Reading a nanobody interface on a DUF4286 protein

The surface this nanobody covers is a patch where helices meet beta strands and a short loop, mixing aromatic and aliphatic side chains with polar ones. It belongs to a DUF4286 domain-containing protein from Bacteroidota. All structures and outcomes here are computed predictions, untested by experiment.

Target: MIVFNTTFHIDETLQDEFIEYILQEFIPMSTKSGILTSARFARIYGSNKDEGLSFAMEFQVETIELLEKWNKEESNYVYNLLMDKFKEKLVGFSTVLQTIDY

Starting nanobody: QVQLQESGGGLVQAGGSLRLSCAASGQTYSINAMGWFRQAPGKEREFVALITSLGGFTYYADSVQGRFTISRDNAETTVYLQMNSLKPEDTAVYYCAASRNEFSALASDYEYWGQGTQVTVSS

This is the structural model for those sequences.
């Protein structure tokens, strides 16, 4: 199982607008094709970023090859709309995790 | 430690094209984003474009959207900025920048910087 996580930092004054956009637009667009599933969106406690709030945006995907397909075909559109809406007020980075069975 | 080296700057007539290159060396596996900024004399450094390693995003300043294209090679150690339909307003020193953990249009989020390469667009 592959987990695709993006950590976002957003200006505190934009918190409500950001949460609304993620829930109403970003998650539906990101999961539309069915490649990304099991969306989880959460606030991160204990962030040390200068000003603002931090959030985790997590999706699951079955294989790394499927994540690569989503990245080639869909990710640029979805993230460009997000960046255009929030511009320099939004910063983020992504990590790709492979779950280790136990 | 990461070092960035720009190349490809020069003089070009308005409407022309130029391609900048930025070669990264050192601990490059830790870089998650690379971008281009520019600074005209007497002005603040401004964002031009970025490309991320994870997520595969490219993002452009409004002033260059549709004219400039950022890309990287398969090894992800060299980033290119293809500049088309150049205008005198694009005249600036262009800086390559890299970040370990951020994609952002804000210069303060970038830890590593090149020395800059001059681009001059004549009318």
């Amino acid at each position: 199982m592959i987990v695709f996580n993006t950590t976002f930092h957003i200006d505190e004054t934009l918190q409500d607008e950001f949460i609304e956009y993620i829930l109403q637009e970003f998650i539906p667009m990101s999961t539309k094709s069915g490649i990304l599933t099991s969306a989880r969106f959460a606030r991160i406690y204990g962030s040390n970023k200068d000003e603002g709030l931090s959030f985790a945006m997590e999706f699951q995907v079955e294989t790394i090859e499927l994540l690569e397909k989503w990245n080639k075909e869909e990710s640029n559109y979805v993230y460009n709309l997000l960046m255009d809406k929030f511009k320099e007020k939004l910063v983020g980075f992504s990590t790709v995790l492979q779950t280790i069975d136990y | 430690q990461v070092q960035l080296q720009e190349s490809g700057g020069g003089l070009v007539q308005a409407g022309g094209s130029l391609r900048l290159s930025c070669a990264a060396s050192g601990q490059t596996y830790s870089i998650n984003a690379m971008g281009w900024f520019r600074q005209a004399p007497g002005k603040e450094r401004e964002f031009v474009a970025l490309i991320t390693s994870l997520g595969g995003f490219t993002y452009y300043a409004d002033s260059v959207q549709g004219r400039f294209t950022i890309s990287r090679d398969n090894a992800e150690t060299t980033v290119y900025l293809q500049m088309n339909s150049l205008k005198p307003e694009d005249t600036a020193v262009y800086y390559c920048a890299a970040s370990r953990n951020e994609f952002s249009a804000l210069a303060s989020d970038y830890e590593y910087w090149g020395q800059g390469t001059q681009v001059t667009v004549s009318s």

Numbering runs sequentially along each chain rather than following an antibody scheme. The binder's CDR2 loop lies mainly against the target's helical stretch from Asn76 to Asp84, while CDR3 meets the strand around the target's Gly92. Each trial mutates the parent, meaning the best design so far.

The first trial changes glycine 56 to proline in CDR2, where the glycine grazes the target's Asn76. Does this improve the fit with the target?

Prediction: Yes, binding improves greatly. The proline makes no lasting contact, so the benefit may come from its ring stiffening the loop in a useful shape. This variant becomes the parent.

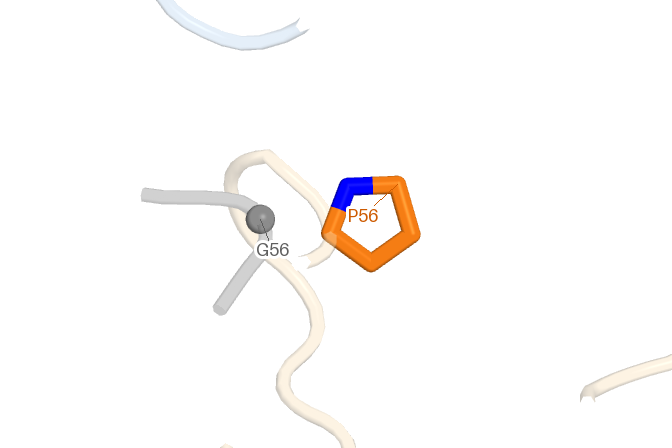
Glycine 56 to proline, with no target residue near enough to draw; close-ups show old side chains in gray, new ones in orange and target residues in blue. These views use one predicted model apiece and draw its polar contacts as dashes; the discussion ignores those that don't recur across predictions.

In CDR3, the binder's Asn101 rests against the target's Val91. Where does a variant with asparagine 101 to arginine stand relative to the parent?

Prediction: Behind it. The arginine only brushes the target's Gly92 and Phe93, and the binder's Phe103 loses its packing on Phe93. A long, charged side chain probably sits poorly on this largely nonpolar strand.

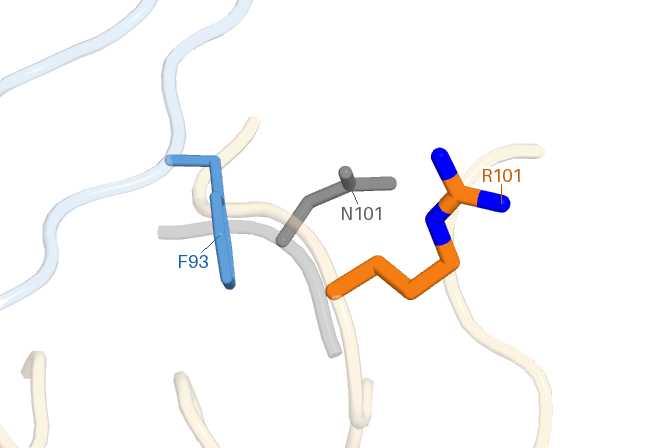
Asparagine 101 to arginine, beside the target's Phe93.

The next trial pairs leucine 54 to glutamine with phenylalanine 103 to proline. The leucine, in CDR2, skims the target's Ser94. The phenylalanine, in CDR3, packs against the target's Thr6, Tyr79 and Val91 through Phe93, and shares a backbone hydrogen bond with Gly92. In what direction, if any, does binding move?

Prediction: Sharply downward, with no reliable bound arrangement. Proline has neither an aromatic ring nor a backbone NH to donate, making position 103 the likelier cause, though the mutations are not tested separately.

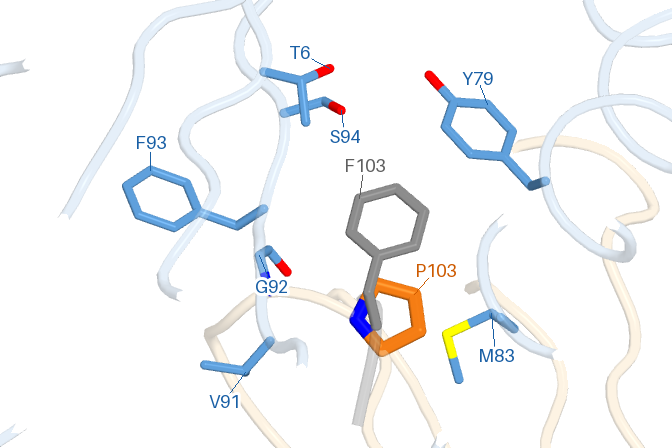
Phenylalanine 103 to proline, with the target's Thr6, Tyr79, Met83 and Val91 through Ser94.

In CDR2, the binder's Gly55 lightly touches the target's Asn71, Lys72 and Ser75, while its Phe57 lies against Asn76 and Tyr79. What do glycine 55 to isoleucine and phenylalanine 57 to aspartate together do to binding?

Prediction: They impair it severely, and the binder cannot be placed with confidence. Putting a charge where a ring meets the target's tyrosine is plausibly costly, but this pair alone cannot assign the blame.

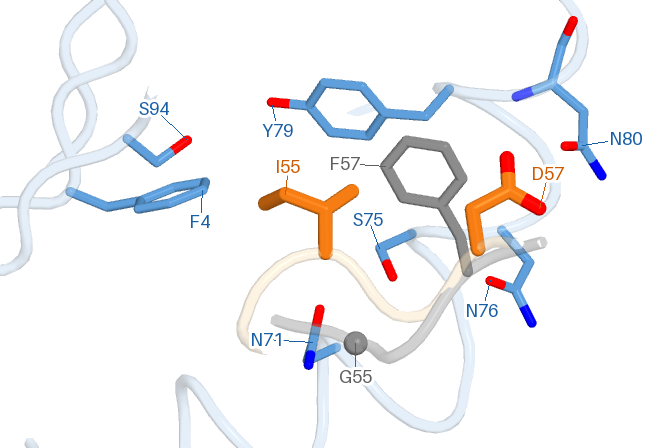
Glycine 55 to isoleucine and phenylalanine 57 to aspartate, with target residues including Phe4, Asn76 and Tyr79.

Consider serine 104 to alanine, at a CDR3 position that sits against the target's Val91. Does it raise, lower or preserve binding?

Prediction: It lowers it. The alanine barely reaches the target's Met83 and Val91, although the binder's Phe57 picks up a contact with Asn80. The serine hydroxyl may help fill this spot or steady the loop.

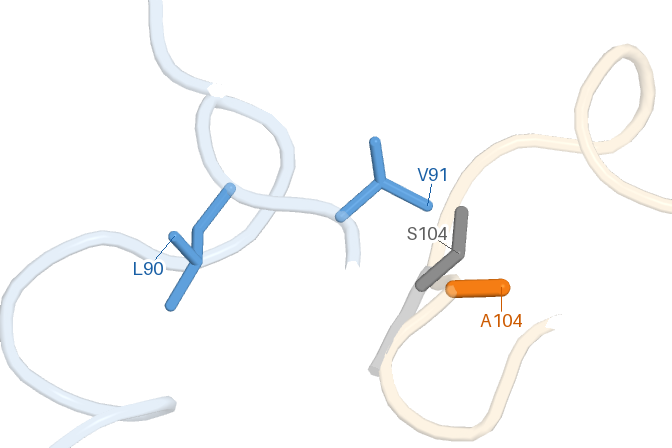
Serine 104 to alanine, near the target's Leu90 and Val91.

Now CDR3 takes asparagine 101 to methionine, phenylalanine 103 to serine and aspartate 109 to valine. All three original residues touch the target's Val91, and the phenylalanine also spans Thr6, Tyr79, Gly92 and Phe93. Does the fit improve?

Prediction: No, binding worsens greatly, and no dependable complex emerges. Losing the broad aromatic contact at 103 is again a reasonable suspect, although the other mutations may contribute.

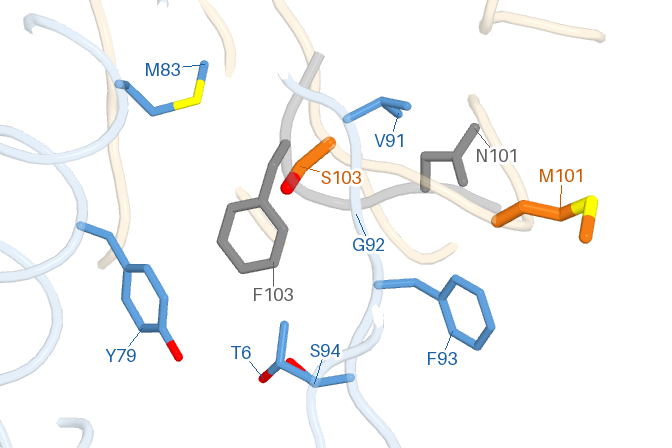
Phenylalanine 103 to serine and asparagine 101 to methionine, with target residues including Tyr79, Val91 and Phe93.

The following trial combines glycine 55 to threonine with leucine 106 to alanine. The glycine skims the helix around the target's Asn71, and the CDR3 leucine leans on the target's Glu88. Where does this variant stand against the parent?

Prediction: Far ahead. The threonine packs against the target's Phe4 and Tyr79, while the alanine hardly touches Glu88. The binder's Pro56 now meets Asn71 and makes a backbone hydrogen bond to Ser75, and its Phe57 reaches Met83. Meanwhile, the binder's Asn101 leaves the target's Val91, and its Glu102 loses hydrogen bonds to Gly92 and Ser94. Snugger CDR2 packing may outweigh those losses, though neither mutation can be credited alone. Both carry forward.

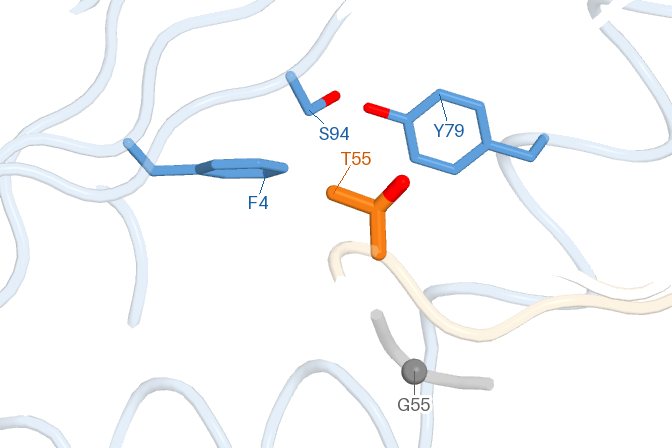
Glycine 55 to threonine, with the target's Phe4, Tyr79 and Ser94.

The binder's Phe57 now covers the target's Asn76, Tyr79 and Met83, and its Ala105, in CDR3, touches Glu88. Which way, if any, do phenylalanine 57 to serine and alanine 105 to valine move binding?

Prediction: Steeply downward. The valine contacts the target's Lys87 as well as Glu88, but the serine only grazes Ser75 and Asn76, and the binder's Pro56 loses its hold on the helix. The missing ring seems the likelier problem.

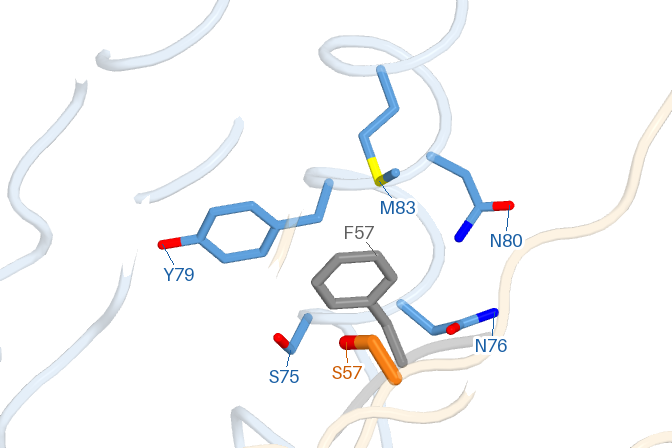
Phenylalanine 57 to serine, with the target's Ser75, Asn76, Tyr79, Asn80 and Met83.

The binder's Thr52, in CDR2, has no persistent contact with the target. What does threonine 52 to isoleucine do to binding?

Prediction: It impairs it. The isoleucine makes no steady contact either, and the hydrogen bond from the binder's Pro56 to the target's Ser75 disappears. The threonine may support the loop's shape from within.

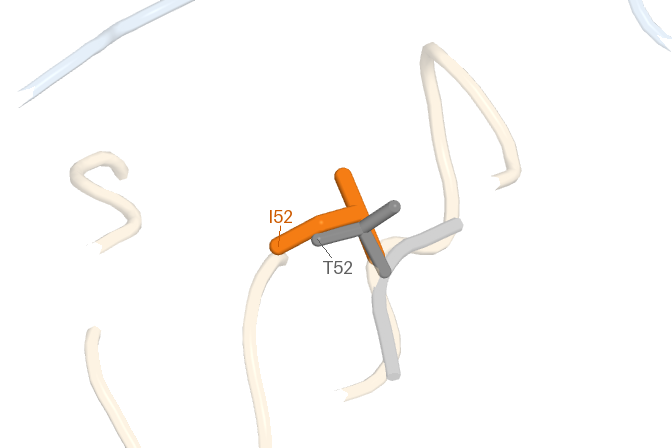
Threonine 52 to isoleucine, with no target residue close enough to draw.

Consider phenylalanine 57 to serine by itself, replacing the ring that lies on the target's Asn76, Tyr79 and Met83. Is binding raised, lowered or preserved?

Prediction: Lowered, by a wide margin. The serine just brushes the target's Ser75 and Asn76. The binder's Thr55 loses Phe4 and its Pro56 loses Asn71 and Ser75, and regained CDR3 contacts with the strand do not compensate. This isolates the ring's contribution and suggests that it also seats its neighbors.

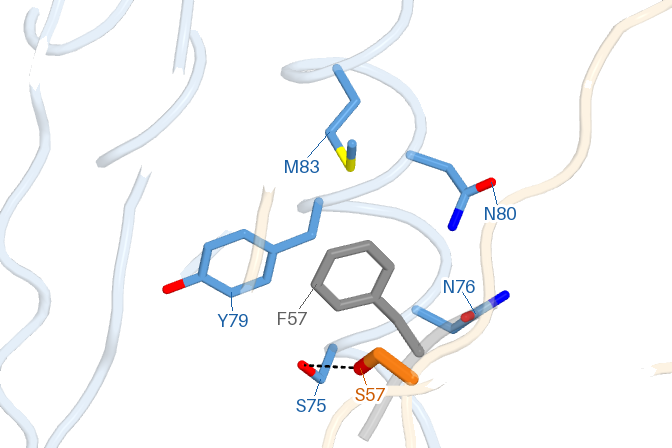
Phenylalanine 57 to serine alone, facing the target's Asn76, Tyr79 and Met83.

The binder's Ser53 is another CDR2 residue without a steady target contact. Does serine 53 to tryptophan improve the fit?

Prediction: No, binding worsens. The tryptophan finds no lasting partner on the target. The contacts do not explain the decline.

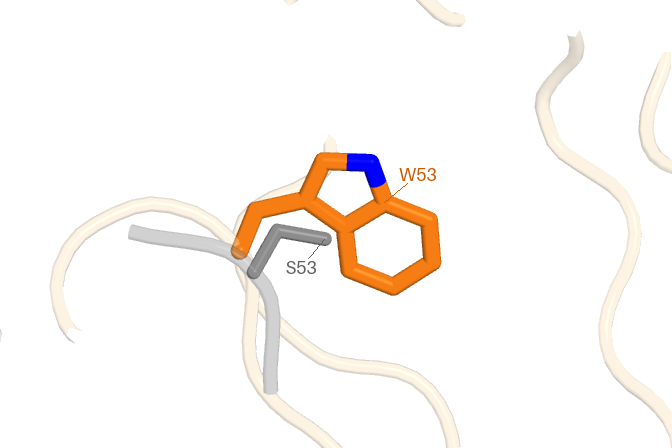
Serine 53 to tryptophan, with no target residue within drawing range.

Next come threonine 55 to isoleucine, alanine 105 to valine and aspartate 109 to asparagine. The threonine sits against the target's Phe4 and Tyr79, the alanine against Glu88 and the aspartate against Val91. Where does this variant stand relative to the parent?

Prediction: Ahead of it. The isoleucine and asparagine keep their predecessors' partners and the valine adds the target's Lys87, while the binder's Leu54 slips off Ser94. A more hydrophobic side chain beside two aromatic rings, wider loop contact and one less negative charge could each help, but their shares are unknown. All three enter the parent.

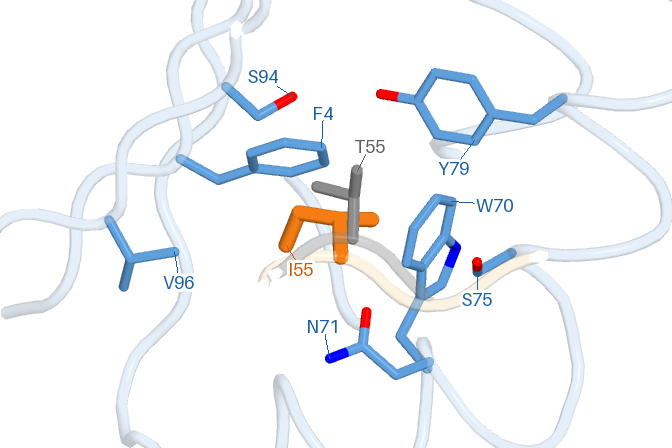
Threonine 55 to isoleucine, among target residues including Phe4, Trp70 and Tyr79.

Another trial combines isoleucine 55 to threonine, asparagine 101 to arginine and serine 104 to alanine. The isoleucine touches the target's Phe4 and Tyr79, the asparagine Phe93 and the serine Val91. In what direction, if any, does binding move?

Prediction: Strongly downward. The threonine keeps both aromatic partners and hydrogen-bonds to the target's Ser94, the arginine lies on Val91, and the alanine makes only glancing contacts. The backbone bond with the target's Gly92 passes from the binder's Phe103 to its Glu102, suggesting a shifted CDR3. Both CDR3 mutations were also unfavorable singly.

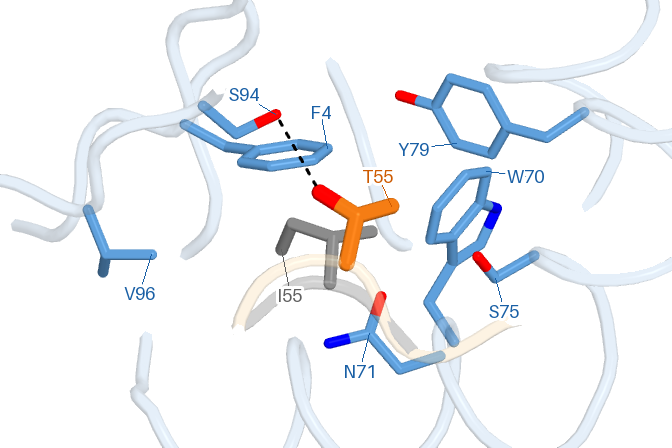
Isoleucine 55 to threonine, with target residues including Phe4, Tyr79 and Ser94.

Now serine 53 to tryptophan accompanies isoleucine 55 to threonine and serine 104 to alanine. The binder's Ser53 has no steady partner, its Ile55 meets the target's Phe4 and Tyr79, and its Ser104 meets Val91. What does this set do to binding?

Prediction: It impairs it. The tryptophan remains unengaged, the threonine again adds a bond to the target's Ser94, and the alanine scarcely touches Met83 and Val91. The binder's Thr58 also loses a hydrogen bond to the target's Asn76. The mutations at 53 and 104 each hurt alone, so the threonine need not be responsible.

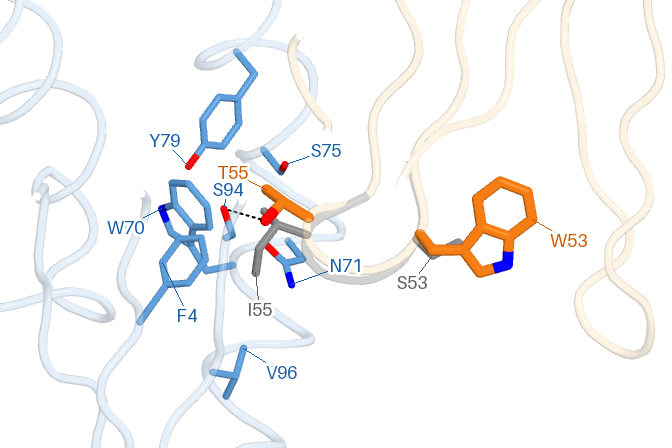
Isoleucine 55 to threonine and serine 53 to tryptophan, with target residues including Phe4, Tyr79 and Ser94.

Consider leucine 50 to alanine with valine 105 to leucine. The CDR2 leucine just reaches the target's Met83, and the valine rests on Lys87 and Glu88. Does the pair raise, lower or preserve binding?

Prediction: It lowers it drastically, leaving no trustworthy placement of the binder. Shrinking position 50 might undermine the loops, or a longer residue at 105 might crowd the target, but the trial cannot distinguish these.

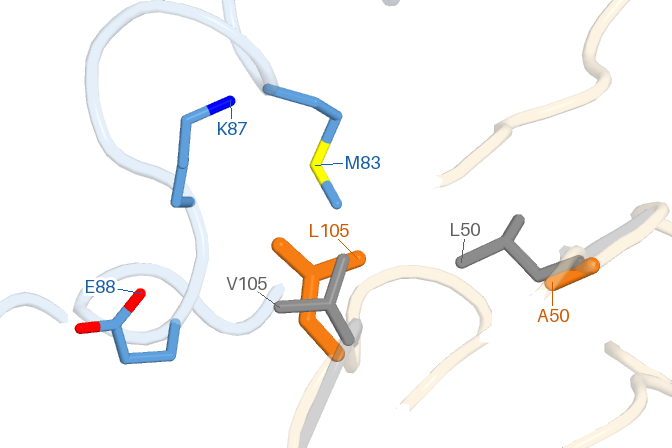
Valine 105 to leucine and leucine 50 to alanine, near the target's Met83, Lys87 and Glu88.

In the current parent, the binder's Phe57 still lies across the target's Asn76, Tyr79 and Met83. Does phenylalanine 57 to serine improve the fit in this setting?

Prediction: No, binding worsens greatly. The serine offers a backbone hydrogen bond to the target's Asn76 but none of the ring's packing. The binder's Pro56 again lets go of Asn71 and Ser75, and its Tyr59 loses a bond to Lys87. A small polar residue apparently cannot fill this site.

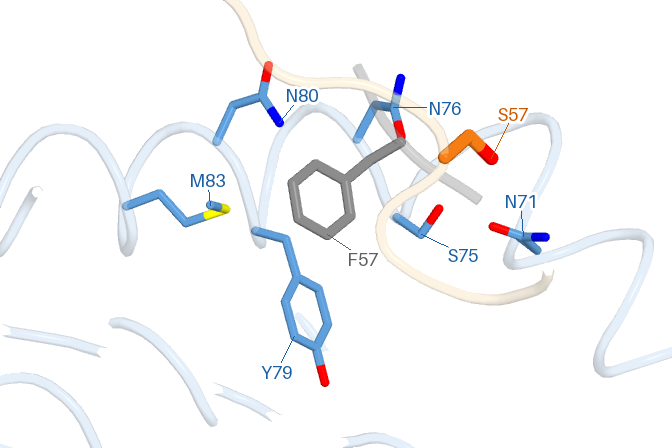
Phenylalanine 57 to serine, with target residues including Asn71, Asn76, Tyr79 and Met83.

The best design overall carries glycine 55 to isoleucine, glycine 56 to proline, alanine 105 to valine, leucine 106 to alanine and aspartate 109 to asparagine. It is predicted to bind far better than the start, with a confidently modelled interface.

Final nanobody: QVQLQESGGGLVQAGGSLRLSCAASGQTYSINAMGWFRQAPGKEREFVALITSLIPFTYYADSVQGRFTISRDNAETTVYLQMNSLKPEDTAVYYCAASRNEFSVAASNYEYWGQGTQVTVSS

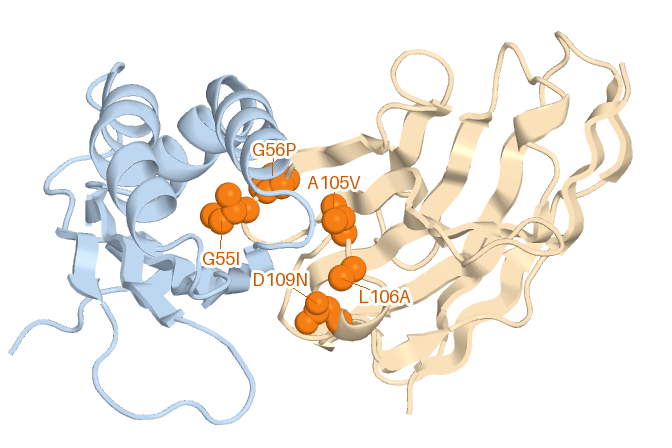
The whole final complex, with the target in pale blue, the binder in pale orange and side chains that differ from the start as orange spheres.

For this target, the predictions favor hydrophobic packing around its Tyr79 and Met83. The binder's Phe57 has the clearest support. Its Phe103, which also bonds to the backbone of the target's Gly92, looks important too, though it is only replaced in combination. In CDR2, the preferred design has a branched residue at 55 against the target's Phe4 and Tyr79, and a rigid proline at 56. The binder's Thr58 and Tyr59, never varied, supply hydrogen bonds to the target's Asn76, Asn80, Asp84 and Lys87.

In CDR3, the predictions favor modest polar side chains at 101 and 104 along the target's strand. Val105, Ala106 and Asn109 belong to the best binder but lack individual tests. They argue against small or charged replacements for either phenylalanine, arginine at 101, alanine at 104, and extra hydrophobic bulk at 52 or 53, where it finds nothing on the target to hold.